The target is a DUF4873 domain-containing protein: MSAPTTPDTPNTTPVVHEPGESYDGPALVGGVEVRVRLRGHFQPIDGLFHWWGRVAADDSLDDGRSGSVVTLRTAYGEAPARLSDRDPWGRFRVSGTGRPPF

We start from this antibody Fv, numbered sequentially along each chain: VH: EVQLLESGGGLVQPGGSLRLSCAASGFTFNIYDMSWVRQAPGKGLEWVSSINSNGGNTYYADSVKGRFTISRDNSKNTLYLQMNSLRAEDTAVYYCARQRYYTTPGESYFDVWGQGTTVTVSS VL: QAVLTQPASLSASPGASASLTCTLRSGISVSGYAIYWYQQKPGSPPQYLLRYSSDSDKQQGSGVPSRFSGSKDASANAGILLISGLQSEDEADYYCMINHNGRSVFGGGTKLTVL

Predicted starting complex, target first:
Amino acid sequence: MSAPTTPDTPNTTPVVHEPGESYDGPALVGGVEVRVRLRGHFQPIDGLFHWWGRVAADDSLDDGRSGSVVTLRTAYGEAPARLSDRDPWGRFRVSGTGRPPF
Amino acid sequence: EVQLLESGGGLVQPGGSLRLSCAASGFTFNIYDMSWVRQAPGKGLEWVSSINSNGGNTYYADSVKGRFTISRDNSKNTLYLQMNSLRAEDTAVYYCARQRYYTTPGESYFDVWGQGTTVTVSS
Amino acid sequence: QAVLTQPASLSASPGASASLTCTLRSGISVSGYAIYWYQQKPGSPPQYLLRYSSDSDKQQGSGVPSRFSGSKDASANAGILLISGLQSEDEADYYCMINHNGRSVFGGGTKLTVL
């Protein structure tokens, strides 16, 4: 189901989550449930948080997805993520900048 | 393995209230959006309500808006539907459904359905 | 006018093919929508079958046999579910669905009888 652009009820006060520097756990990567291992750091030179990692192999994430931007969602948030460099075991590299999805 | 199990249905008079529950197991509940879909006797499927994975956004069909409240407790892997001011036309089997999103923005579908719980609203 | 219209019933013989239509109302075009299909057997919940948007943009549901396939008929403004090699267990209700204005909208369903 696609979500309407405007929620019917206002957000409740969520549990405050501060971005971490790492995450190892389940995620939805372009709608596919897989495990991810993510890292990140703030880069002072450009003033942005950079994050990256690996996405476990899944047949629904094939070579045609390389170079694409998808939504990566964890229990802590979501962010745009670029998929690249699928290895011979089918694992994508994933990266993004700004507020991480963890 | 992946399972959704609804409960809380029953017989209720018009104007009454019921609270439906949906117990989820076999998957990571707190990263999925969830929905309720109902089916009146001998009729087709009608989407009722959806809630996003962290519970922050909720959505309702016009026919139930203001009367029904969807919620979830991610610590208990449970989805809820509070139904107030029930009417005869709310009589249906209520299904809990797990949402998946297709890569195209604005597309979602229901990949896992529960067995349903029956709500009967009659005088 | 309903957003999606399906014939109430359809019959076909074992081993034959059935073509189930899902017609969009005037004012919206099948070319702008992916069509999702669900099967519901008596006494059971619906199950996701497949999605069709184009031959290069489609998805088979997990465990769904390849004899189930989707297409579109642009001249009829309709999505099509094709079931080839019909088996008795294919006797069920079939629902189409689209995402329209941010909401899931179902057709009224077709009861398929396999004689």

Every structure and every effect on binding here comes from calculation, with no experiment behind it.

## Variant 1: heavy-chain 33

We begin with heavy-chain Asp33Asn, in CDR-H1, and computed binding goes down. The swap removes a negative charge at nearly constant size. Neither design has a reliable placement on the target, so contacts offer no explanation. The starting design remains our best so far, the incumbent.

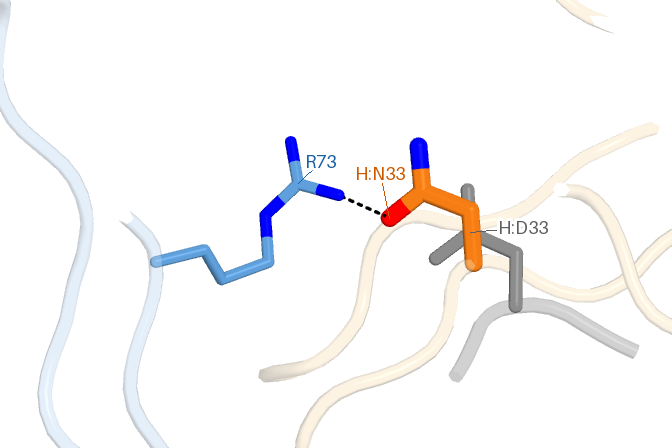
Heavy-chain Asp33Asn is shown with target Arg73, with the old side chain in gray, the new one in orange and the target in blue. In every panel, a dashed line is a polar contact in that particular model; the text counts only contacts that most of the models share.

## Variant 2: heavy-chain 32

Next door, heavy-chain Tyr32Phe is disfavored by the calculation. The ring stays and its hydroxyl goes, but the modelled complex is too uncertain to say what that hydroxyl does.

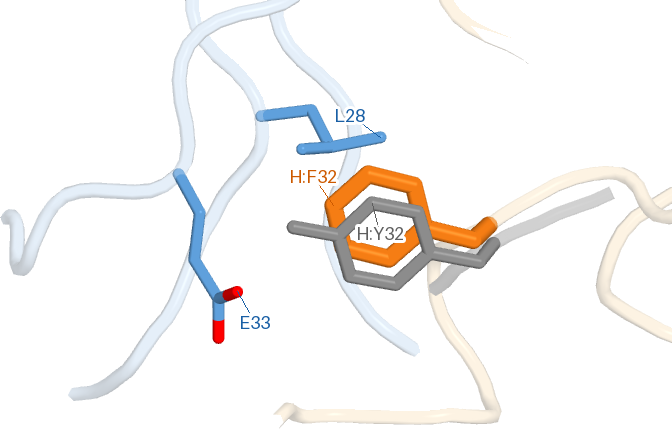
Heavy-chain Tyr32Phe appears with target Leu28 and Glu33.

## Variant 3: heavy-chain 30

Heavy-chain Asn30Ile, in the same loop, is predicted to impair binding. A polar amide becomes a branched hydrocarbon, again without a dependable structure to interpret. We keep the starting design.

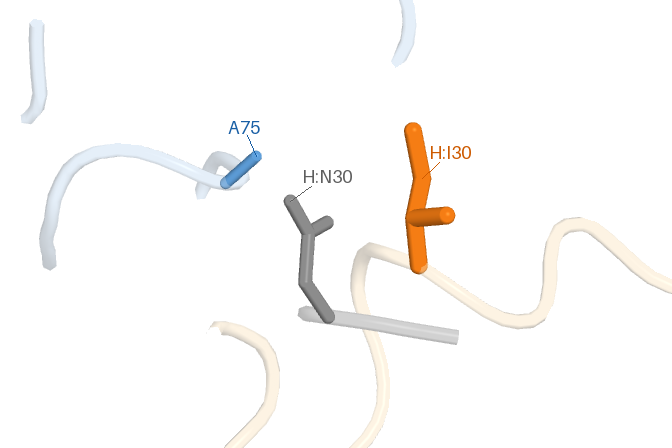
Here is heavy-chain Asn30Ile with target Ala75.

## Variant 4: heavy-chain 56 and light-chain 102

Now heavy-chain Gly56Asp in CDR-H2 comes with light-chain Gly102Asn in CDR-L3, and the calculation disfavors the pair. Replacing glycines adds bulk and restricts the backbone, but the antibody's placement is still unresolved, and we cannot apportion the loss. Both swaps are dropped.

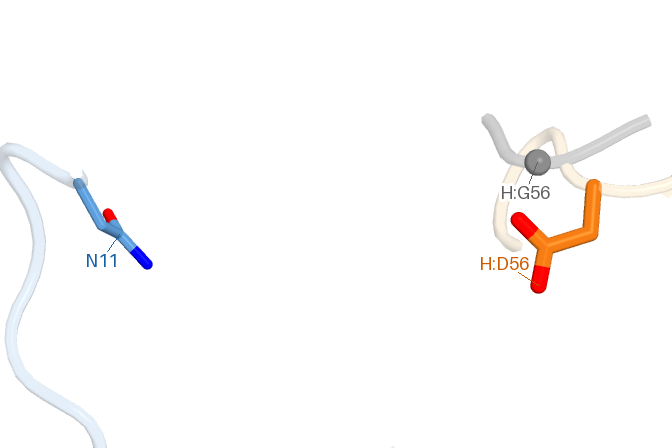
Heavy-chain Gly56Asp is drawn with target Asn11.

## Variant 5: heavy-chain 101

With heavy-chain Tyr101Phe, in CDR-H3, computed binding goes up. We now have a credible complex, in which the phenyl ring rests against target Thr71. Burying a hydroxyl without a partner is costly, so the plain ring may suit this surface better, although we have no trustworthy tyrosine contacts to compare. This becomes the incumbent.

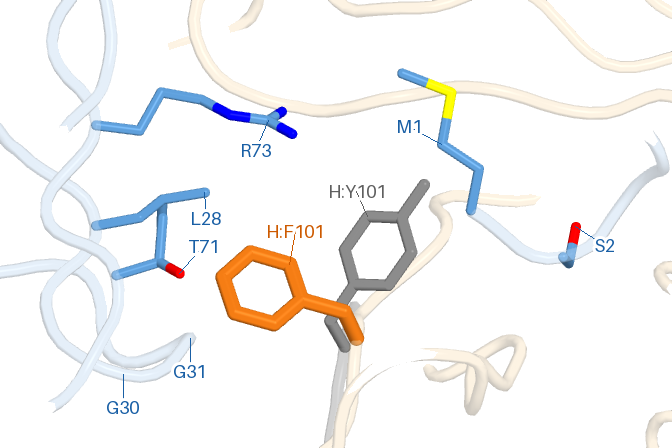
Heavy-chain Tyr101Phe appears with target residues including Leu28, Gly30, Gly31, Thr71 and Arg73.

## Variant 6: heavy-chain 31

Back in CDR-H1, heavy-chain Ile31Leu is predicted to improve binding. Both residues lie against target Ala27, Leu28, Glu33 and Thr74, and both make a backbone hydrogen bond to target Arg73. Leucine trades contact with target Ala75 for Pro26, perhaps because it branches farther from the backbone. Elsewhere, heavy-chain Thr58 gains a backbone hydrogen bond with target Thr9, which may also contribute. We carry leucine forward.

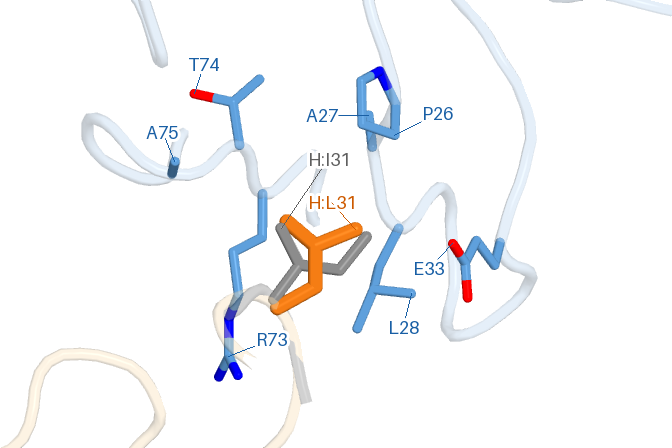
Heavy-chain Ile31Leu is shown with target Pro26, Ala27, Leu28, Glu33, Arg73, Thr74 and Ala75.

## Variant 7: heavy-chain 32 and 101

Combine heavy-chain Tyr32Asn and Phe101Met, and computed binding goes down. The tyrosine packs against target Leu28 and Glu33 and hydrogen-bonds to that glutamate, whereas the shorter asparagine only grazes them. Heavy-chain Thr28 also loses its packing with target Pro26, and heavy-chain Leu31 with target Glu33.

In CDR-H3, the incumbent's phenylalanine merely brushes target Gly30 and Gly31, and methionine is similarly loose against target Gly31 and Arg73. The contacts suggest a loosened CDR-H1 patch, but neither swap is isolated. We keep neither.

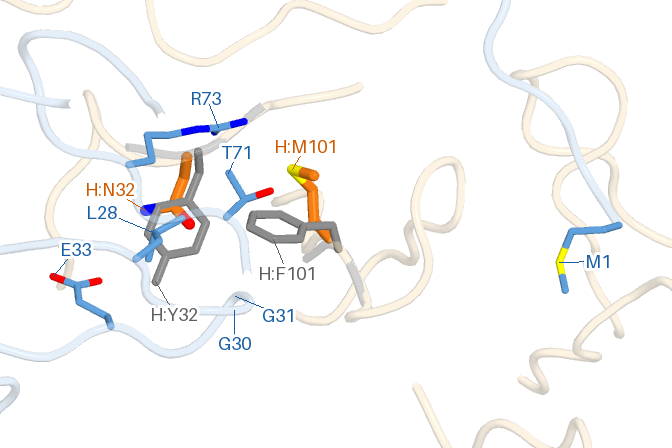
Heavy-chain Tyr32Asn and Phe101Met appear with target residues including Leu28, Gly30, Gly31, Glu33 and Arg73.

## Variant 8: heavy-chain 56

Heavy-chain Gly56Tyr, in CDR-H2, leaves computed binding about the same. Glycine's backbone hydrogen-bonds to that of target Asn11, while tyrosine instead leans on target Pro10 and Pro14. Aromatic rings pair well with proline, so the new packing may offset the lost bond. The incumbent stays.

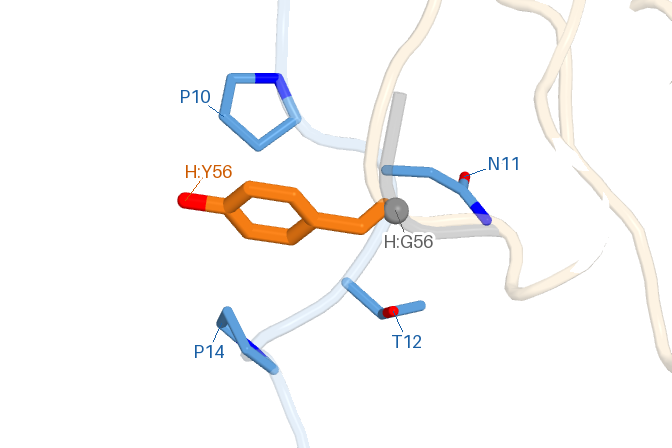
Here is heavy-chain Gly56Tyr with target Pro10, Asn11, Thr12 and Pro14.

## Variant 9: light-chain 102

On its own, light-chain Gly102Asn is neither favored nor disfavored by the calculation. Glycine skims target Ser2, Ala3 and Thr5, and asparagine finds no lasting partner. The antibody shifts, and heavy-chain Thr58 loses its hydrogen bonds to target Asp8 and Thr9, suggesting that those bonds are dispensable. We retain glycine.

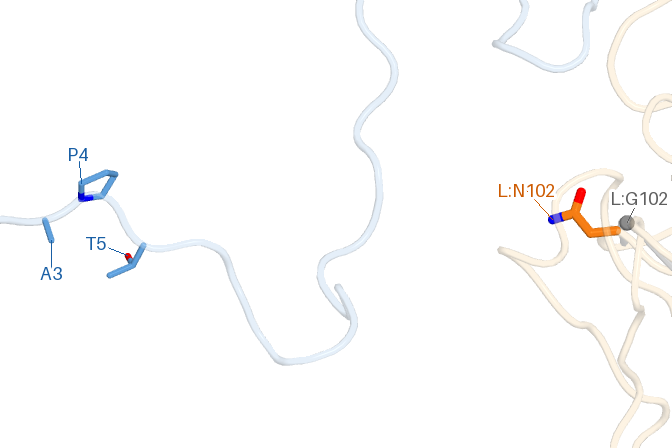
Light-chain Gly102Asn is drawn with target Ala3, Pro4 and Thr5.

## Variant 10: heavy-chain 57 and 103

Heavy-chain Asn57Thr in CDR-H2 arrives with heavy-chain Thr103Lys in CDR-H3, and computed binding goes up sharply. At heavy-chain 57, packing moves from target Pro7 to Pro10. At heavy-chain 103, threonine has only glancing contact with target Gly30 and Arg65, but lysine forms backbone-to-backbone hydrogen bonds with target Gly30 and Thr71 and lies against Val70. As the antibody repositions, heavy-chain Phe101 and Pro105 settle onto target Thr71.

Notice that the lysine makes no salt bridge. A plausible reading is that CDR-H3 now fastens onto a target strand through backbone pairing and packing, though we cannot divide the credit between the swaps. Both enter the incumbent.

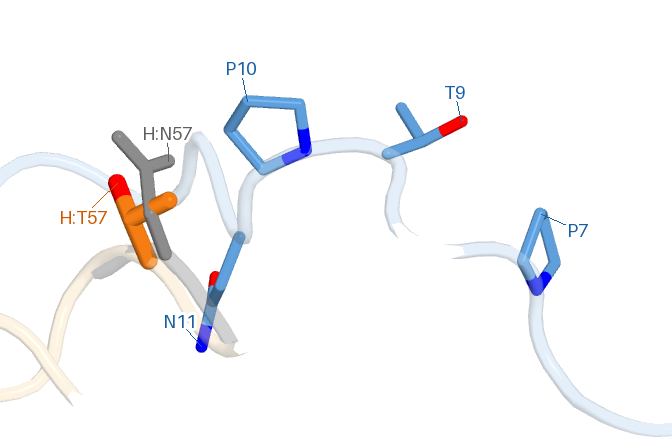
Heavy-chain Asn57Thr is shown with target Pro7, Thr9, Pro10 and Asn11.

## Variant 11: light-chain 32

Light-chain Gly32Asn, in CDR-L1, is predicted to make little difference to binding. Neither residue holds a persistent contact with the target. The backbone bond between heavy-chain Gly56 and target Asn11 disappears at no evident cost. The incumbent stands.

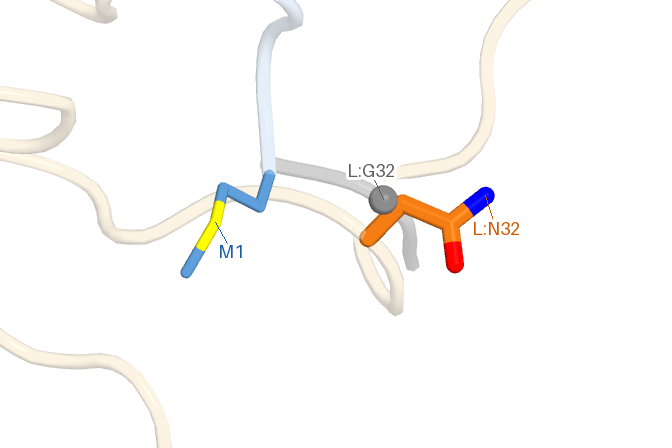
Light-chain Gly32Asn appears with target Met1.

## Variant 12: light-chain 102 revisited

Light-chain Gly102Asn returns on the current incumbent, and computed binding holds level. Here glycine has no stable contact, while asparagine packs against target Ser2 and makes a backbone hydrogen bond to it. The complex shifts, bringing heavy-chain Arg100 against target Gly31 and breaking the bond between heavy-chain Gly56 and target Asn11. New contacts need not mean a net gain, and the swap is left behind.

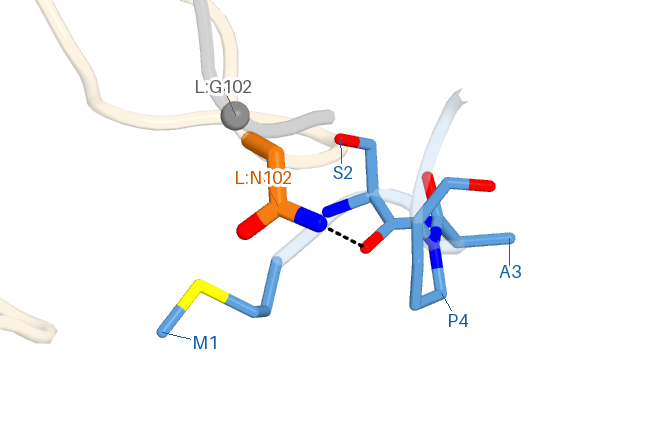
Here is light-chain Gly102Asn with target Met1, Ser2, Ala3 and Pro4.

## Variant 13: heavy-chain 31 and 32

Together, heavy-chain Leu31Ile and Tyr32Phe leave predicted binding essentially unchanged. Isoleucine keeps leucine's contacts and adds target Ala75. Phenylalanine still covers target Leu28 and Glu33 but cannot hydrogen-bond to the glutamate. Again the antibody shifts, with heavy-chain Arg100 gaining packing on target Gly31 and heavy-chain Gly56 losing its bond to target Asn11.

The earlier single swaps favor leucine and tyrosine, so those preferences seem to depend on the surrounding design. We keep the incumbent.

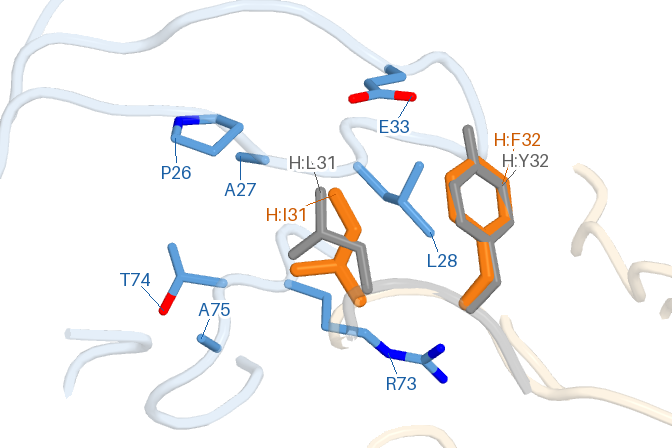
Heavy-chain Leu31Ile and Tyr32Phe are drawn with target Pro26, Ala27, Leu28, Glu33, Arg73, Thr74 and Ala75.

## Variant 14: heavy-chain 31 revisited

Heavy-chain Leu31Asn is strongly disfavored by the calculation. Leucine nestles among target Pro26, Ala27, Leu28, Glu33 and Thr74, but with asparagine the antibody can no longer be placed reliably. Since leucine and isoleucine both fit, this largely nonpolar patch probably needs a hydrocarbon side chain, for which a polar amide of similar shape is a poor substitute. Leucine stays.

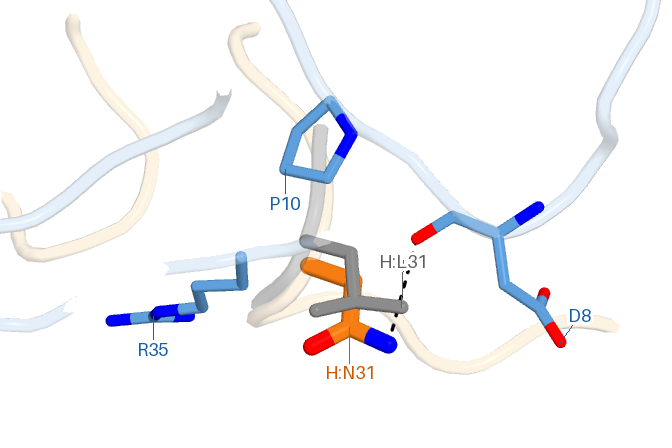
Heavy-chain Leu31Asn is shown with target Asp8, Pro10 and Arg35, with the old binder laid onto the new pose.

## Variant 15: heavy-chain 103

With heavy-chain Lys103Gly, computed binding goes down steeply. The backbone bonds to target Gly30 and Thr71 vanish, along with the packing against Val70. The antibody moves, heavy-chain Pro105 loses its packing with target Thr71, and heavy-chain Gly56 loses its bond to target Asn11.

Glycine could in principle make the same backbone bonds, as could the earlier threonine. We can infer that lysine's long side chain, resting on the valine, helps hold the loop where those bonds can form. We retain lysine.

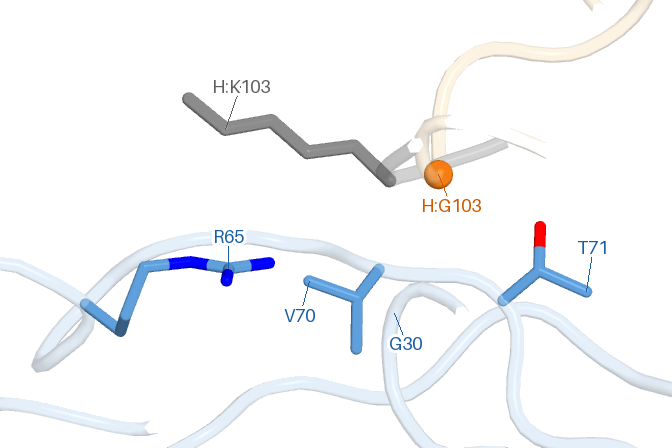
Heavy-chain Lys103Gly appears with target Gly30, Arg65, Val70 and Thr71.

## What this target wants

The best design overall is variant 10, carrying heavy-chain Ile31Leu, Asn57Thr, Tyr101Phe and Thr103Lys, with a confidently modelled interface and far better predicted binding than the start: VH: EVQLLESGGGLVQPGGSLRLSCAASGFTFNLYDMSWVRQAPGKGLEWVSSINSNGGTTYYADSVKGRFTISRDNSKNTLYLQMNSLRAEDTAVYYCARQRFYKTPGESYFDVWGQGTTVTVSS VL: QAVLTQPASLSASPGASASLTCTLRSGISVSGYAIYWYQQKPGSPPQYLLRYSSDSDKQQGSGVPSRFSGSKDASANAGILLISGLQSEDEADYYCMINHNGRSVFGGGTKLTVL

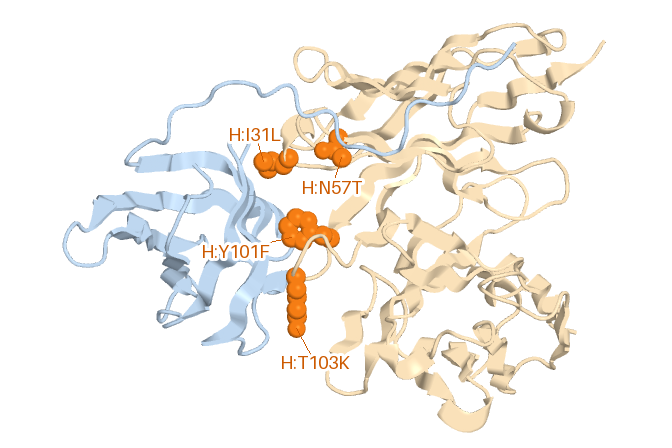
The whole final complex has the target in pale blue, the binder in pale orange and the side chains that differ from the start as orange spheres.

The predictions favor a heavy-chain grip on the target's strands. In CDR-H1, they favor a branched hydrophobic residue at heavy-chain 31, against target Pro26 through Leu28. An aromatic ring appears to suit heavy-chain 32, where tyrosine joins heavy-chain Thr28 in hydrogen-bonding to target Glu33. Heavy-chain Asp33 forms a salt bridge with target Arg73 in the final model, a possible reason to keep it acidic.

In CDR-H3, they favor phenylalanine at heavy-chain 101, which ends up against target Leu28, Gly30, Gly31, Thr71 and Arg73. They also favor lysine at heavy-chain 103, apparently for its reach and backbone pairing. Alongside, heavy-chain Arg100 bonds to the backbone of target Gly31, and heavy-chain Pro105 rests on target Thr71.

The target's N-terminal loop adds further contacts: its Pro10 meets heavy-chain Thr57, its Asn11 bonds to heavy-chain Gly56, and its Asp8 engages heavy-chain framework residues Tyr60 and Lys65. The Asn11 bond seems expendable, and the light-chain swaps bring no predicted gain.

Above all, the predictions argue against a polar amide at heavy-chain 31 and against stripping the side chain from heavy-chain 103.